# Nanobody swaps against a DUF3768 domain protein

Target, a DUF3768 domain-containing protein from Pseudomonadota: MGFDDEVDAARRRLEAALAVKDEPFDDLAALQALLPRIQAKIQSRRLTFQLGGDDDETSIEIVHVERDEALGFIFADDGEYVFESNHEEFFDDFVDEDADSFTLRLYETLRSDLPKYEVETKG

Starting nanobody: QVQLVESGGGLVQAGGSLRLSCAASGFTFGVWRMEWYRQAPGKEREGVASIRKLGHGTRYADSVKGRFTISRDNAKNTVYLQMNSLKPEDTAVYYCNVIQMFTRSNKGSYWGQGTQVTVSA

The site is a largely acidic stretch of strands and loops between the target's Gln50 and Val95, with Phe73 and Phe75 offering hydrophobic surface. Numbering is sequential along each chain, not by an antibody scheme. All structures and outcomes here are computed, with no measured affinities behind them. Each mutant is built on the running best and compared with it.

## Threonine in place of Gly30

The binder's Gly30, in CDR1, only grazes the target's Ser85, Asn86 and Glu88. With threonine here, the modelled complex seems far more loosely bound. Thr30 rests against the target's Glu88, but the binder's Phe29 and Val31 lose packing, suggesting that the added side chain disturbs the loop.

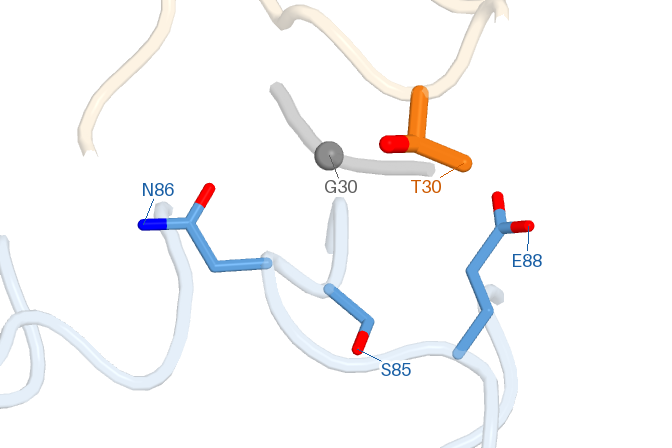
Threonine in place of Gly30 near the target's Ser85, Asn86 and Glu88, with the old residue gray, the new orange and the target blue. Only one of the repeated predictions is pictured each time, with dashes for its possible hydrogen bonds; some don't hold up in repeat predictions, and the text doesn't count them.

## Swaps at Gly30, Phe102, Thr103 and Arg104

The binder takes threonine at 30 and, in CDR3, isoleucine at 102, arginine at 103 and histidine at 104. Phe102's backbone bonds to the target's Asn86, Thr103 meets its Ala70, and Arg104 bonds to its Gln50, Ser59 and Glu61. Predicted affinity rises, and this becomes the running best.

Arg103 forms salt bridges with the target's Glu61 and Asp68, while His104 lies against its Gly52, Gly53 and Phe73 and hydrogen-bonds to Ser59 and Glu61. Thr30 and Ile102 make little contact. Charge pairing plausibly helps, but no single swap can be credited.

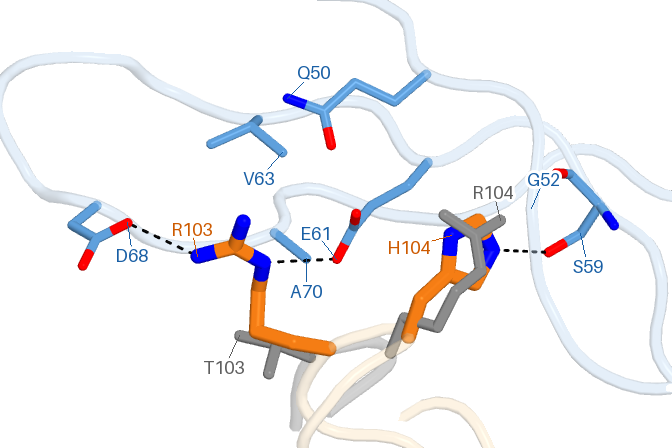
Arginine in place of Thr103 and histidine in place of Arg104, with the target's Ser59, Glu61 and Asp68.

## Swaps at Thr30, Lys53, Arg103 and His104

Serine goes in at 30, tyrosine at 53 and 104, and asparagine at 103. The binder's Lys53, in CDR2, pairs with the target's Glu88 and Asp93, and Arg103 and His104 hold its Glu61. This mutant is predicted to bind much worse than the running best. No reliable pose emerges, though removing two positive charges probably suits this acidic site poorly.

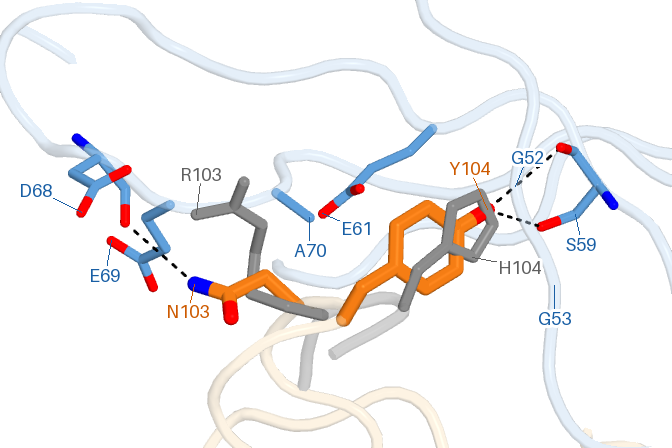
Asparagine in place of Arg103 and tyrosine in place of His104, near the target's Ser59, Glu61 and Asp68.

## Swaps at Phe29, Thr30, Leu54 and Arg103

These become asparagine, serine, methionine and glycine, respectively. Phe29 and Thr30 skim the target, Leu54 lies on its Glu84 and Asp93, and Arg103 supplies salt bridges. The modelled complex seems much looser. Met54 additionally reaches the target's Val82 and Phe94, but Gly103 cannot pair with acids and the binder's His104 loses packing, which may outweigh that gain.

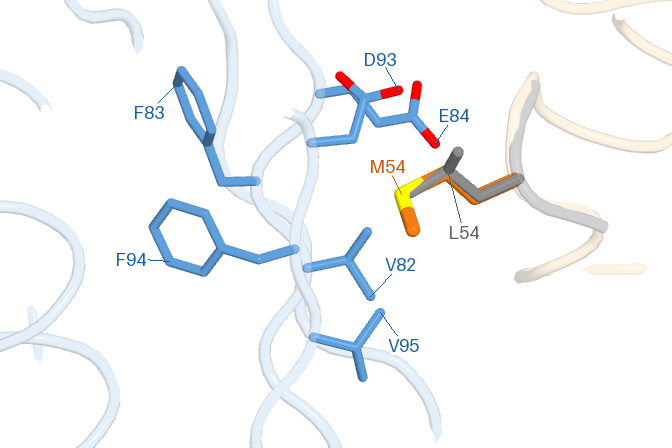
Methionine in place of Leu54, among the target's Val82, Glu84, Asp93 and Phe94.

## Swaps at Phe29, Lys53, Leu54 and Lys107

Tryptophan, asparagine, valine and arginine go in, respectively. Phe29 has little contact, Lys53 and Leu54 share the target's Glu84 and Asp93, and Lys107 pairs with its Asp54. Predicted affinity falls steeply. Trp29 meets the target's Asn86 and His87, and Arg107 keeps the salt bridge, but Asn53 and Val54 both lose the target's Asp93. The missing charge at 53 is a likely contributor.

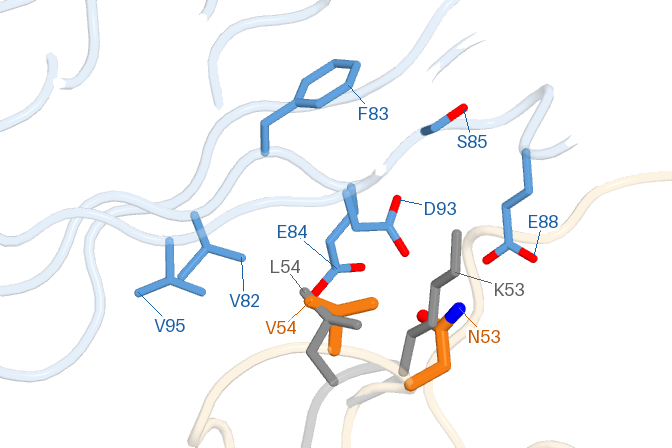
Asparagine in place of Lys53 and valine in place of Leu54, near the target's Glu84, Glu88 and Asp93.

## Phenylalanine in place of Lys107

The binder's Lys107, in CDR3, forms a salt bridge with the target's Asp54. The phenylalanine mutant is predicted to be a worse binder than the running best. Its ring touches the same aspartate, but is presumably a poor substitute for an opposite charge.

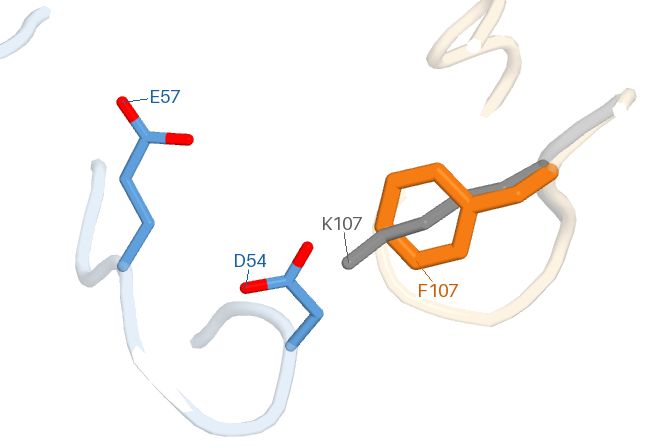
Phenylalanine in place of Lys107, with the target's Asp54 and Glu57.

## Swaps at Leu54, Ile102, Arg103 and His104

These become isoleucine, tyrosine, threonine and methionine, respectively. Leu54 sits on the target's Glu84 and Asp93, Ile102 has only glancing contacts, and Arg103 and His104 grip the target's Glu61. The modelled complex seems far less tightly bound. Ile54 finds hydrophobic neighbours and Met104 fills histidine's spot, but the salt bridges at 103 and hydrogen bonds at 104 vanish. Packing alone apparently cannot replace them.

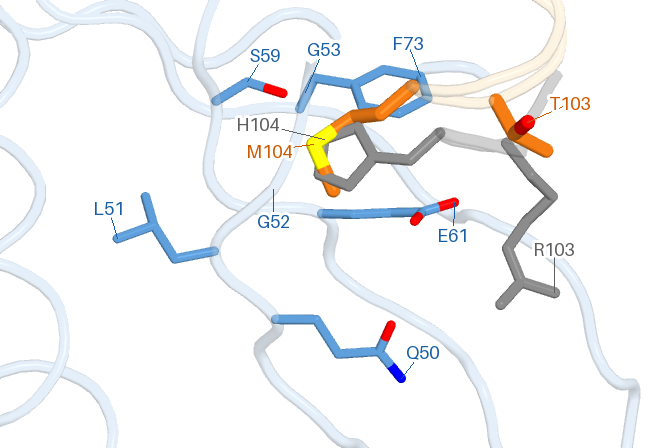
Threonine in place of Arg103 and methionine in place of His104, near the target's Ser59, Glu61 and Phe73.

## Swaps at Val31, Leu54, Met101 and Arg103

Leucine, glutamine, alanine and threonine go in, respectively. Val31 has no lasting contact, Met101 covers the target's Phe73 and Phe75, and Leu54 and Arg103 sit as before. Computed affinity drops sharply. The model cannot place this mutant with confidence, so lost aromatic cover and lost charge are only possible explanations.

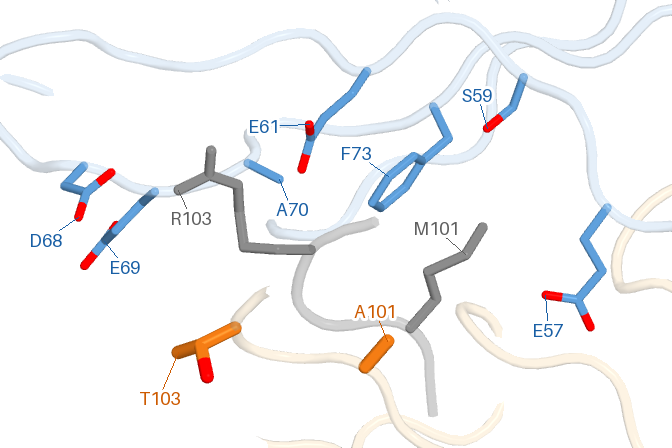
Alanine in place of Met101 and threonine in place of Arg103, laid onto the earlier pose near the target's Glu61, Asp68 and Phe73.

## Methionine in place of Ile102

The binder's Ile102 brushes the target's Ala70, Phe73 and Asn86. The methionine mutant is predicted to bind far worse than the running best. Met102 is similarly peripheral, so the contacts do not explain the drop.

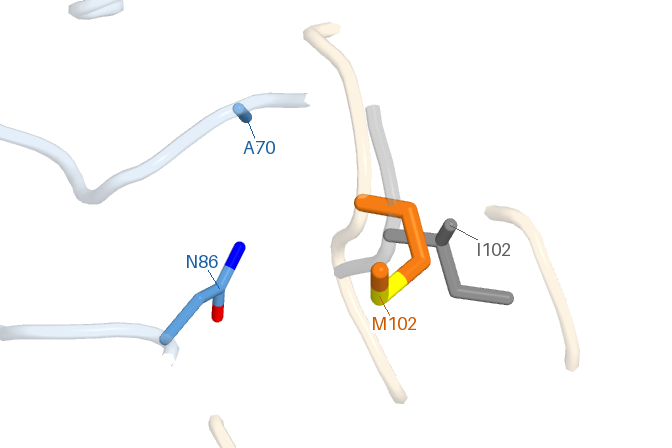
Methionine in place of Ile102 near the target's Ala70 and Asn86, with the old binder laid onto the new pose.

## Arginine in place of Phe29

The binder's Phe29 makes only light contact with the target's Asn86 and Glu88. With arginine, the modelled complex seems more tightly bound, and the swap is carried forward. Arg29 settles against the target's Asn86. A long, positive side chain probably suits this polar, acidic edge better than a hydrophobic ring.

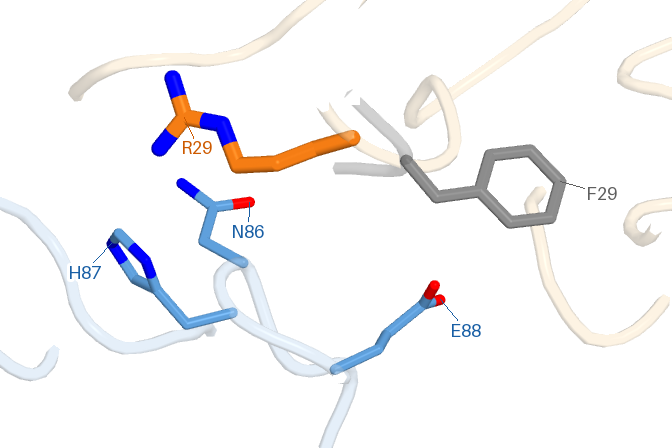
Arginine in place of Phe29, beside the target's Asn86, His87 and Glu88.

## Glutamate in place of Gly108

The binder's Gly108, in CDR3, has no persistent contact with the target. With glutamate, predicted affinity rises, making this the running best. Glu108 also stays clear of the target, so contacts offer no explanation. It might restrict the loop's flexibility.

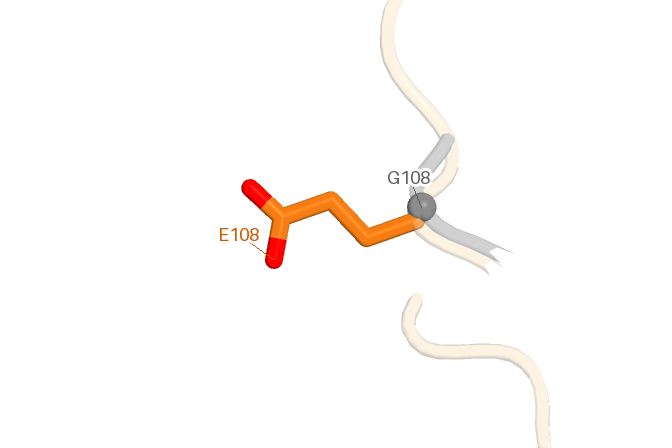
Glutamate in place of Gly108, with no target residue close enough to draw.

## Tryptophan in place of His104

The binder's His104 lies over the target's Gly52, Gly53, Glu61 and Phe73, bonding to Ser59's side chain and backbone and, through its own backbone, to Glu61. The tryptophan mutant is predicted to be a much worse binder. Trp104 keeps the packing but loses the bond to the target's Ser59 backbone, and CDR1 contacts rearrange. The larger ring may fit awkwardly.

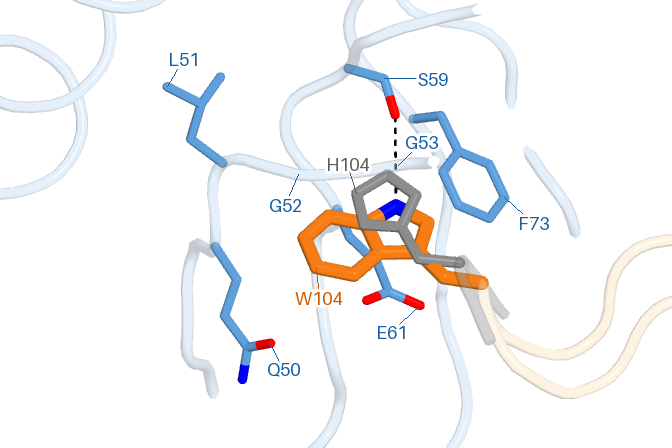
Tryptophan in place of His104, with the target's Gly52, Ser59, Glu61 and Phe73.

## Glycine in place of His104

This swap removes the ring that lies on the target's Gly52, Gly53 and Phe73 and bonds to its Ser59. The modelled complex seems far looser. Gly104 keeps only the backbone bond to the target's Glu61, which suggests that the side chain does much of the work.

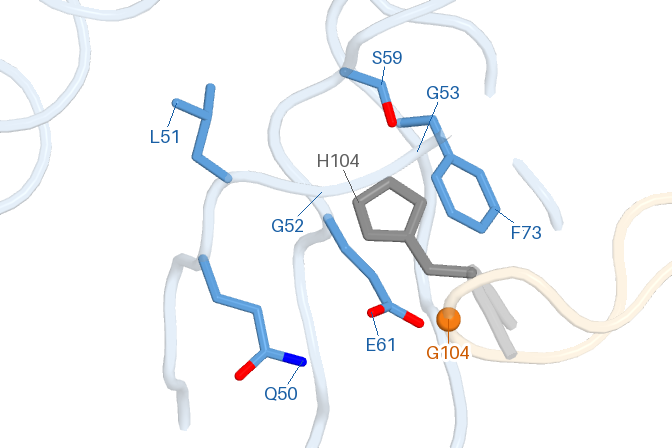
Glycine in place of His104, near the target's Gly52, Ser59 and Glu61.

## Lysine in place of Arg52

The binder's Arg52, in CDR2, pairs with the target's Glu57, Asp77 and Glu84 and leans on its Phe75. With lysine, predicted affinity falls a long way. Lys52 reaches only the target's Glu57. The charge is unchanged, so arginine's broad guanidinium group is probably what spans these acids.

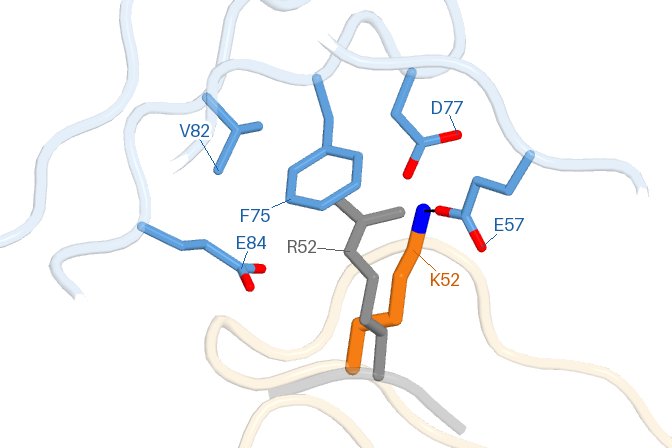
Lysine in place of Arg52, among the target's Glu57, Phe75, Asp77 and Glu84.

## Proline in place of His104

The binder's His104 bonds to the target's Ser59 and, by its backbone, to Glu61. The proline mutant is predicted to bind far worse than the running best. The pose shifts, leaving Pro104 against the target's Val63, Asp68 and Glu69. Proline lacks both a backbone NH and a polar side chain, which likely unseats the loop.

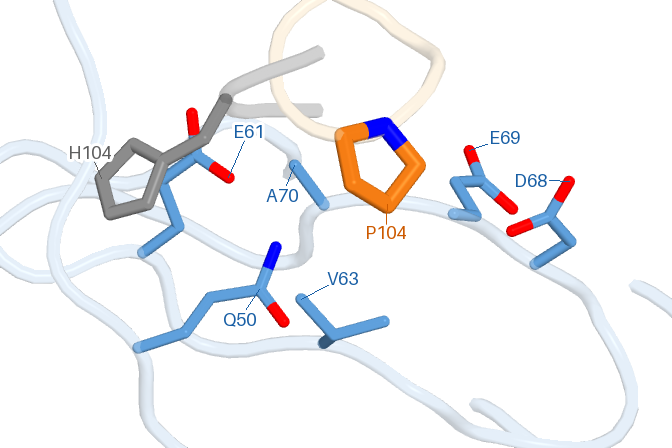
Proline in place of His104 near the target's Val63, Asp68 and Glu69, with the old binder laid onto the new pose.

## Tyrosine in place of Lys53

The binder's Lys53 pairs with the target's Glu88 and Asp93 and bonds to its Ser85 backbone. With tyrosine, the modelled complex seems much more loosely bound. Tyr53 rests on the target's Glu84 and Asp93 without those bonds, suggesting that this acidic cluster needs a positive partner.

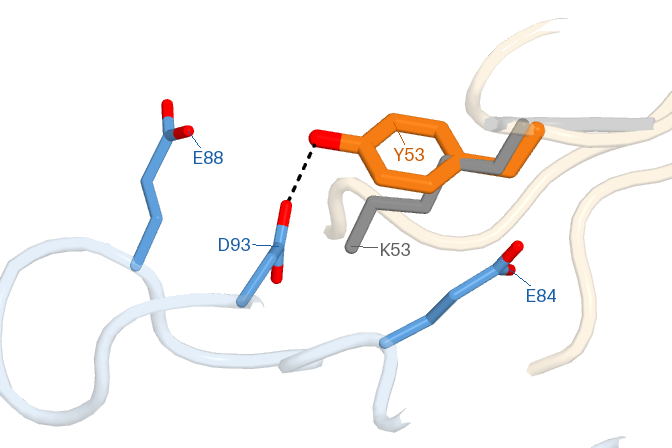
Tyrosine in place of Lys53 near the target's Glu84, Glu88 and Asp93, with the old binder laid onto the new pose.

## Asparagine in place of His104

The binder's His104 combines packing around the target's Gly52 with bonds to its Ser59 and Glu61. With asparagine, predicted affinity falls. Asn104 reproduces those contacts, which may be why it costs less than tryptophan, glycine or proline. The contacts do not reveal why histidine still leads.

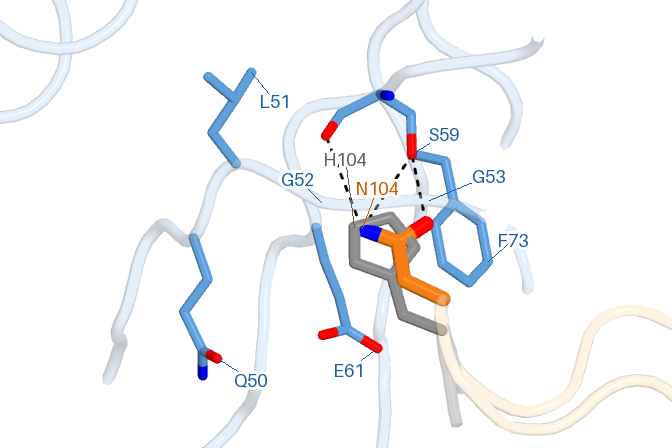
Asparagine in place of His104, with the target's Gly52, Ser59, Glu61 and Phe73.

## The final design

The best design overall carries Arg29, Thr30, Ile102, Arg103, His104 and Glu108. It is predicted to bind far better than the starting nanobody, with a confidently modelled interface.

Final sequence: QVQLVESGGGLVQAGGSLRLSCAASGFTRTVWRMEWYRQAPGKEREGVASIRKLGHGTRYADSVKGRFTISRDNAKNTVYLQMNSLKPEDTAVYYCNVIQMIRHSNKESYWGQGTQVTVSA

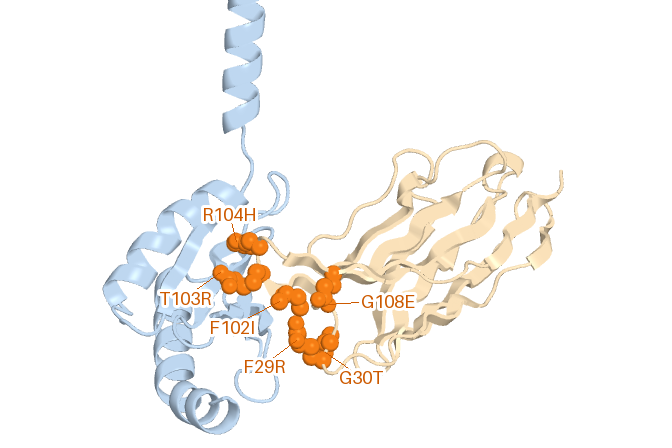
The final complex, with the target pale blue, the binder pale orange and side chains that differ from the start as orange spheres.

## What this target wants

The predictions favor positive side chains placed against the target's acids. On the binder, that means arginine at 52 for the target's Glu57, Asp77 and Glu84, lysine at 53 for its Glu88 and Asp93, and a positive charge at 107 for its Asp54. Arginine at 103 pairs with the target's Glu61 and Asp68, though it is only ever changed alongside other positions.

Binder position 104 favors histidine, compact and able to bond to the target's Ser59 while packing nearby. Arginine suits 29, and Met101 covers the target's Phe73. Isoleucine beats methionine at 102, and glutamate beats glycine at 108, for reasons the contacts leave open.

The predictions argue against trading salt bridges for neutral packing, treating lysine as equivalent to arginine at 52, or putting tryptophan, glycine or proline at 104.